User: The target is a cupin from Frankiaceae: MRPFHTTSGTAGGGPRTAPAGRPAPVPLATAATTGGSYGLLRVRLLPADEAPYLIHHGEDRSFVVLDGRMRVEAASRHFTAATGDLVFVPRDRPHRCLALDGPADVLMLFTPGGAEGLYLALWPPGHDADLIAPLSAEYNVDVLVQSGEAPDEPGSG

The starting design is an 85-residue minibinder: MEIVEEREKEGFKIRLTREKVKIDGKEKYLYNVWIRMPESDEWLKYLPQPIVDEELDLDEILKNNPKISKDIDLLIKFYKEDQEQ

Where do they meet?

Expert: The binder's fourth strand pairs with the target strand running from Asp142 to Ser147, and its second helix lies against target loops around Ser76 and Pro94. Its other strands meet the target's tail near Pro151. All structures and outcomes here come from computer prediction, without experimental confirmation. Each round mutates the template, meaning the best design so far, and is compared with it.

User: In the second helix, binder Asp82 touches target Arg77 and forms a salt bridge with Arg93. What does D82E do?

Expert: Predicted binding is essentially unchanged, so the template stays. Glu82 keeps the Arg77 contact but loses the bridge, while binder Lys67 gains one with target Asp142. Either the original bridge matters little or the changes offset each other.

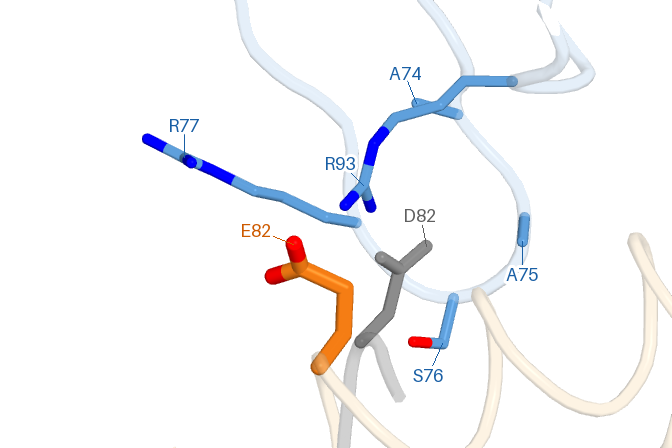
D82E near target Arg77 and Arg93, with the old side chain gray, the new one orange and target residues blue. Here and below, any dashes link polar atoms that lie close in one sampled model; only those that persist from model to model count as bonds in the text.

User: Its neighbor Gln83 only grazes target Ser76. What about Q83I?

Expert: There is no appreciable change in predicted affinity, and Gln83 stays. Isoleucine is just as marginal a partner for Ser76, probably too peripheral for its hydrophobicity to count.

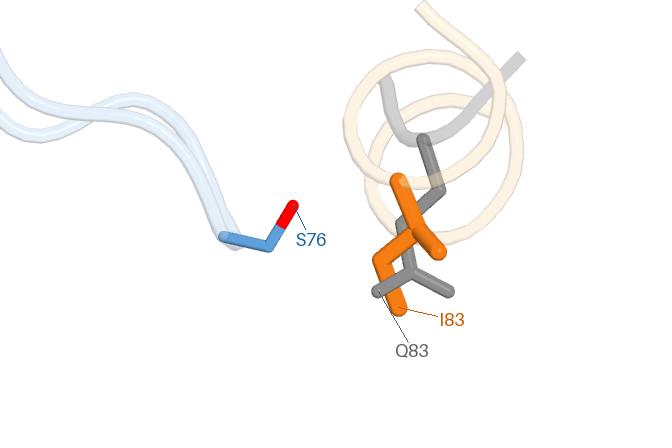
Q83I beside target Ser76.

User: Binder Ile3, in the first strand, rests on target Pro151. How does I3F fare?

Expert: The modelled interface improves, and this becomes the template. Phe3 lies along target Asp152, Glu153 and Pro154, while binder Arg15 gains a salt bridge to Asp152 and a hydrogen bond to the Ala150 backbone. The pose shifts too, with the paired strands sliding by one residue. The broad ring plausibly gives the tail a better surface to settle on.

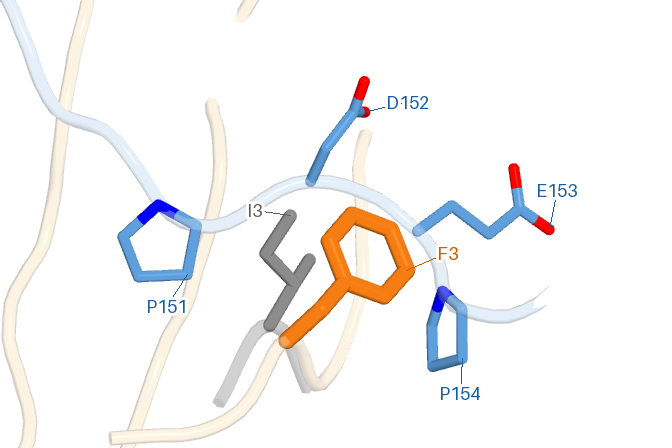
I3F with target Pro151 to Pro154, the old binder laid onto the new pose.

User: Binder Asp71, in the second helix, touches target Ile55 and Asp142, close to the latter's like charge. What happens with D71F?

Expert: Predicted binding is much weaker, and the mutation is dropped. Phe71 keeps both neighbors and adds target Leu144, but binder Leu47 loses target Ile132 and Val143, and binder Trp34 loses Pro151. The ring's bulk may disturb the fit elsewhere, outweighing any relief of repulsion.

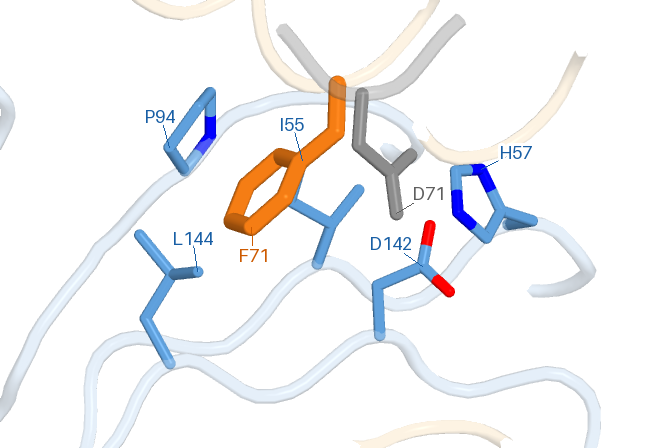
D71F among target Ile55, His57, Pro94, Asp142 and Leu144.

User: Binder Met37, in a loop, contacts target Tyr53 and Ala75, and Leu44, in the fourth strand, contacts Tyr53 and Leu144. What do M37G and L44A do together?

Expert: They leave predicted binding about where it was, and neither is kept. Gly37 has no stable contact, and Ala44 retains only Leu144. Packing against Tyr53 therefore looks dispensable, though the paired change could hide opposing effects.

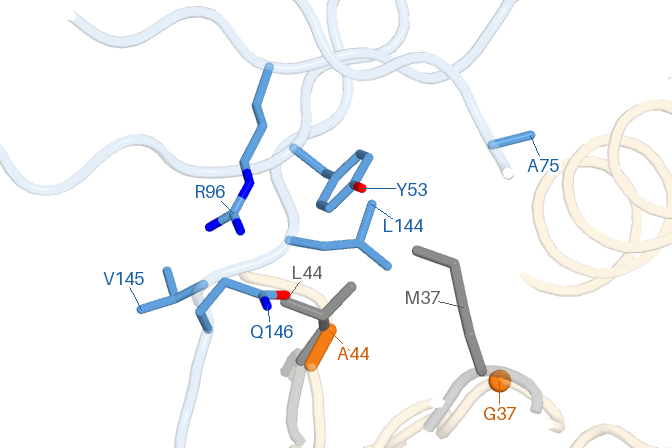
M37G and L44A near target Tyr53, Ala75 and Leu144.

User: Back at binder Asp71, beside target Ile55 and Asp142, what about D71E?

Expert: The modelled interface deteriorates sharply, so Asp71 remains. No reliable pose emerges, leaving no new contacts to interpret. Glutamate keeps the charge and adds one methylene, which suggests that even a little extra length is hard to accommodate.

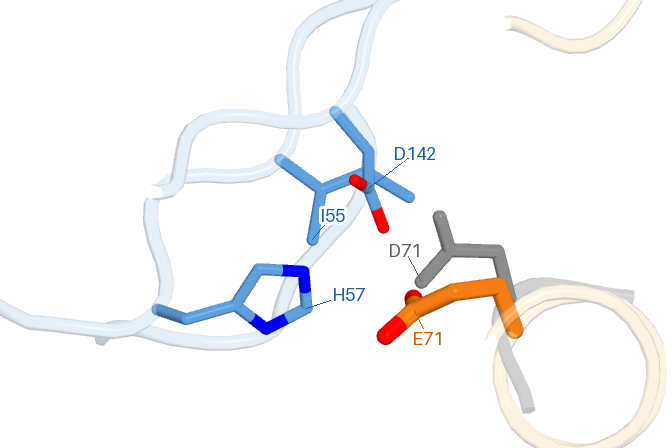
D71E with target Ile55, His57 and Asp142.

User: And D71H, replacing that same aspartate next to Ile55 and Asp142?

Expert: Predicted affinity is far lower, and the template holds. Like phenylalanine, His71 touches target Ile55, Asp142 and Leu144, while binder Leu47 loses Val143. Every replacement tried is larger than aspartate, so limited room is a likelier common cause than charge.

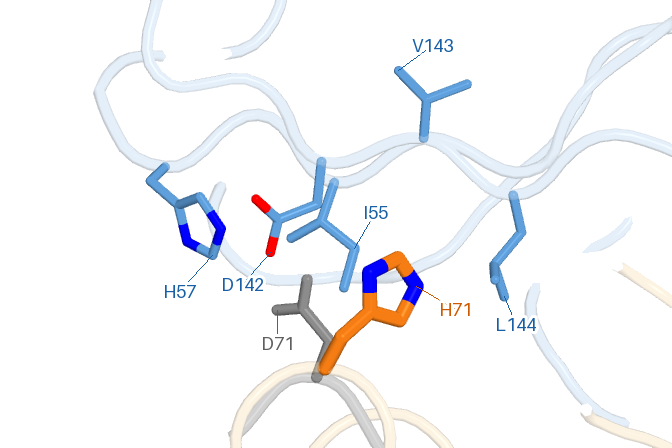
D71H among target Ile55, His57 and Asp142 to Leu144.

User: Binder Leu44 sits against target Tyr53 and Leu144. What does L44E do by itself?

Expert: The modelled interaction gets weaker, so leucine stays. Glu44 forms a salt bridge with target Arg96, hydrogen bonds to Ser147 and touches Val145 and Gln146, but leaves both original partners. Those polar bonds may not repay the cost of taking a carboxylate out of water. Alanine, tolerated alongside M37G, had kept the nonpolar Leu144 contact.

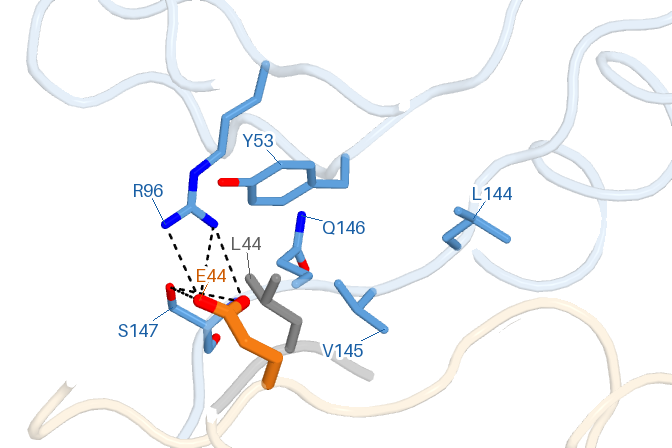
L44E near target Tyr53, Arg96 and Leu144 to Ser147.

User: In the second helix, binder Lys67 hydrogen bonds to target Asn140 and forms a salt bridge with Asp142. What follows from K67A?

Expert: Predicted binding is practically unchanged, and the mutation is not adopted. Ala67 makes no lasting target contact. The lysine's bonds apparently add little, perhaps because water competes well for them.

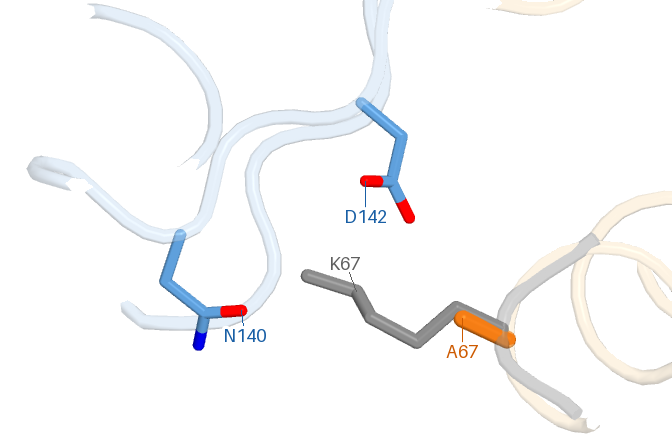
K67A near target Asn140 and Asp142.

User: Binder Lys45, in the fourth strand, touches target Val145 and pairs with its backbone. How about K45Y?

Expert: Predicted affinity comes out much the same, so the template keeps lysine. Tyr45 preserves both interactions and adds contact with target Ser147. This position probably contributes mainly through its backbone, which either residue supplies.

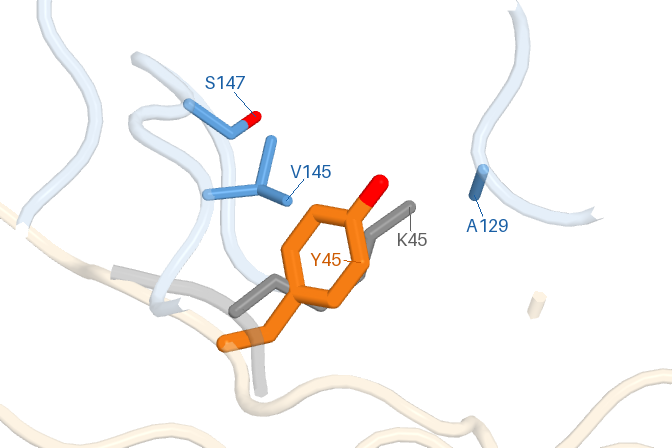
K45Y with target Ala129, Val145 and Ser147.

User: On the same strand, binder Trp43 pairs with the backbone of target Ser147 and lies against Ala150. What does W43T do?

Expert: Predicted binding is reduced, and Trp43 stays. Thr43 holds the backbone bond but loses Ala150. Binder Arg15 also stops packing against target Asp152, and binder Trp34 leaves Glu149. Threonine suits strands, but the large indole seems to help support the target's tail.

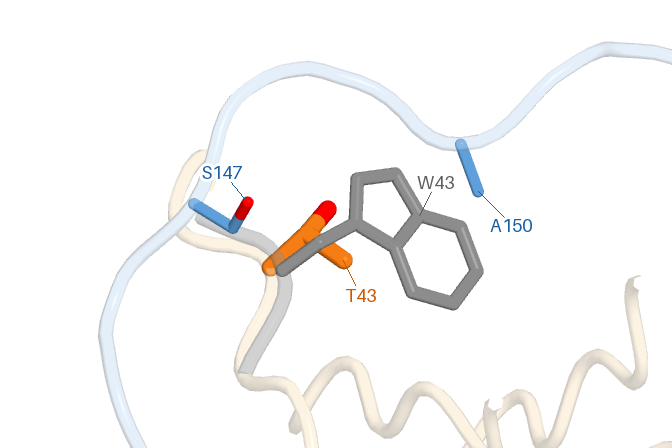
W43T beside target Ser147 and Ala150.

User: Binder Phe3 covers target Asp152 to Pro154, and binder Leu44 touches Tyr53 and Leu144. What happens with F3R plus L44Q?

Expert: The modelled interaction gets much weaker, and both are discarded. Arg3 touches Asp152 and hydrogen bonds to its backbone and that of target Gly155, but gives up Glu153 and Pro154. Gln44 touches only target Gln146. Both mutations trade hydrophobic side chains for polar ones, a plausible cause, but their shares cannot be separated.

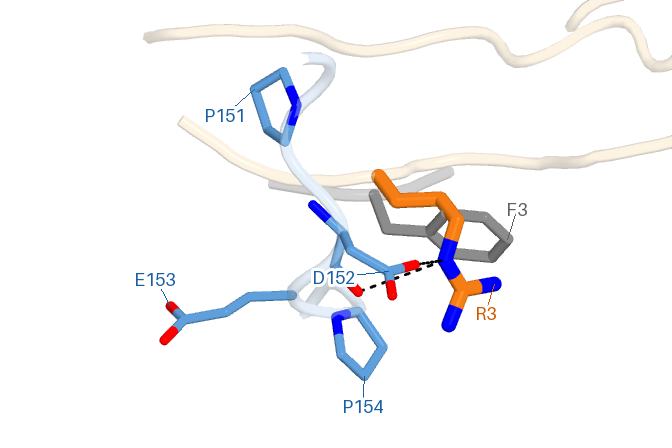
F3R with target Pro151 to Pro154, the old binder laid onto the new pose.

User: Binder Leu74, in the second helix, leans on target Asp92. What about L74M?

Expert: With methionine, predicted affinity is lower, so leucine remains. Met74 still touches Asp92, and binder Ile35 gains contact with target Leu144. These contacts do not explain the decline.

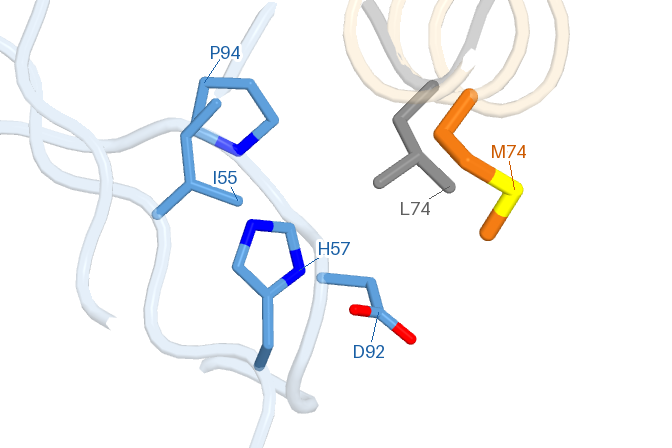
L74M among target Ile55, His57, Asp92 and Pro94.

User: One turn along, binder Phe78 lies over target Asp92, Arg93 and Pro94. How does F78L fare?

Expert: The modelled interface deteriorates, and the template is retained. Leu78 keeps Arg93 and Pro94 but no longer reaches Asp92. A flat aromatic ring probably covers this loop more fully than a smaller, branched side chain.

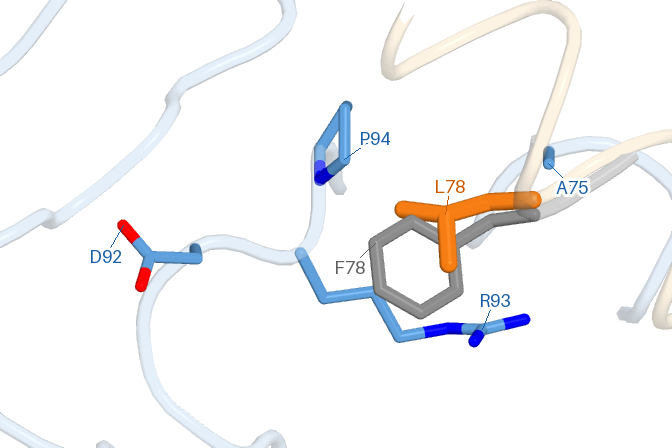
F78L with target Ala75 and Asp92 to Pro94.

User: Binder Tyr46, in the fourth strand, touches target Leu144. What does Y46R do?

Expert: Predicted binding is much stronger, making this the new template. Arg46 keeps Leu144 and adds packing and a salt bridge with target Asp142. Binder Asp82 and Gln83 also gain hydrogen bonds to target Ser76. Arginine likely suits the spot because its hydrocarbon stem can rest on leucine while its charged tip meets aspartate. It may also offset the repulsion between Asp142 and binder Asp71.

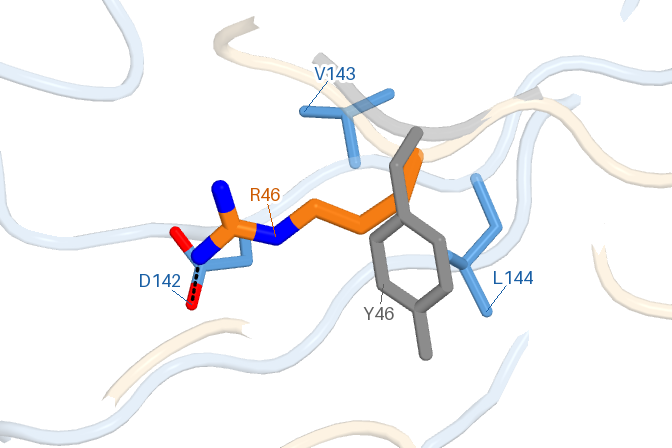
Y46R beside target Asp142, Val143 and Leu144.

User: Binder Arg36, in the third strand, has no consistent target contact. Leu47, in the fourth, touches target Ala129 and Val145 and pairs with the Val143 backbone. What about R36K with L47Y?

Expert: Predicted affinity is higher, and both mutations enter the template. Tyr47 retains Val145 and the backbone bond, and trades Ala129 for Ile132 and Ala133 on the target's helix. Lys36 stays clear of the target, while binder Lys70 gains contact with target His57. The tyrosine ring spanning strand and helix is an appealing explanation, but neither mutation is tested alone.

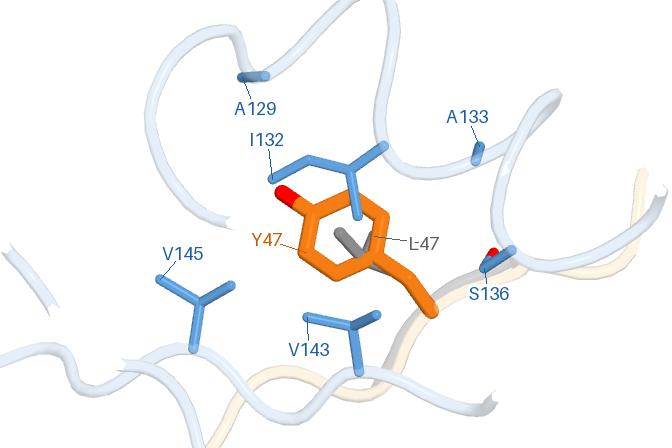
L47Y among target Ala129, Ile132, Ala133, Ser136, Val143 and Val145.

User: Which design is best overall?

Expert: The one carrying I3F, R36K, Y46R and L47Y: MEFVEEREKEGFKIRLTREKVKIDGKEKYLYNVWIKMPESDEWLKRYPQPIVDEELDLDEILKNNPKISKDIDLLIKFYKEDQEQ

Its predicted binding is far stronger than the starting design's, and its interface is modelled with confidence.

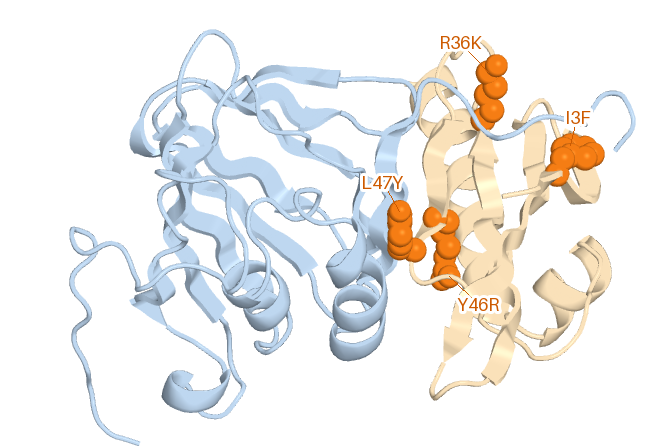
The whole final complex, with the target pale blue, the binder pale orange and side chains that differ from the start as orange spheres.

User: What does this target want from a binder?

Expert: The predictions favor a strand that pairs, through binder positions 43, 45 and 47, with target Ser147, Val145 and Val143. Along it, they prefer a large aromatic at 43, a nonpolar residue at 44 against target Leu144, and arginine at 46 reaching target Asp142. Tyrosine at 47 is also favored, though only tested together with Lys36.

On either side, the predictions favor aromatic cover, with binder Phe3 on the target's tail and Phe78 over the target's Asp92 to Pro94 loop. The binder's helix does best with leucine at 74 and compact aspartate at 71, while positions 67, 82 and 83 tolerate the changes tried, as does the side chain at strand position 45.

The predictions argue against enlarging position 71, shrinking the aromatics at 43 and 78, and swapping hydrophobic packing for polar groups at 44 and possibly 3. An added salt bridge is not enough by itself: it accompanies stronger predicted binding at 46, where the Leu144 contact survives, and weaker predicted binding at 44, where that contact is lost.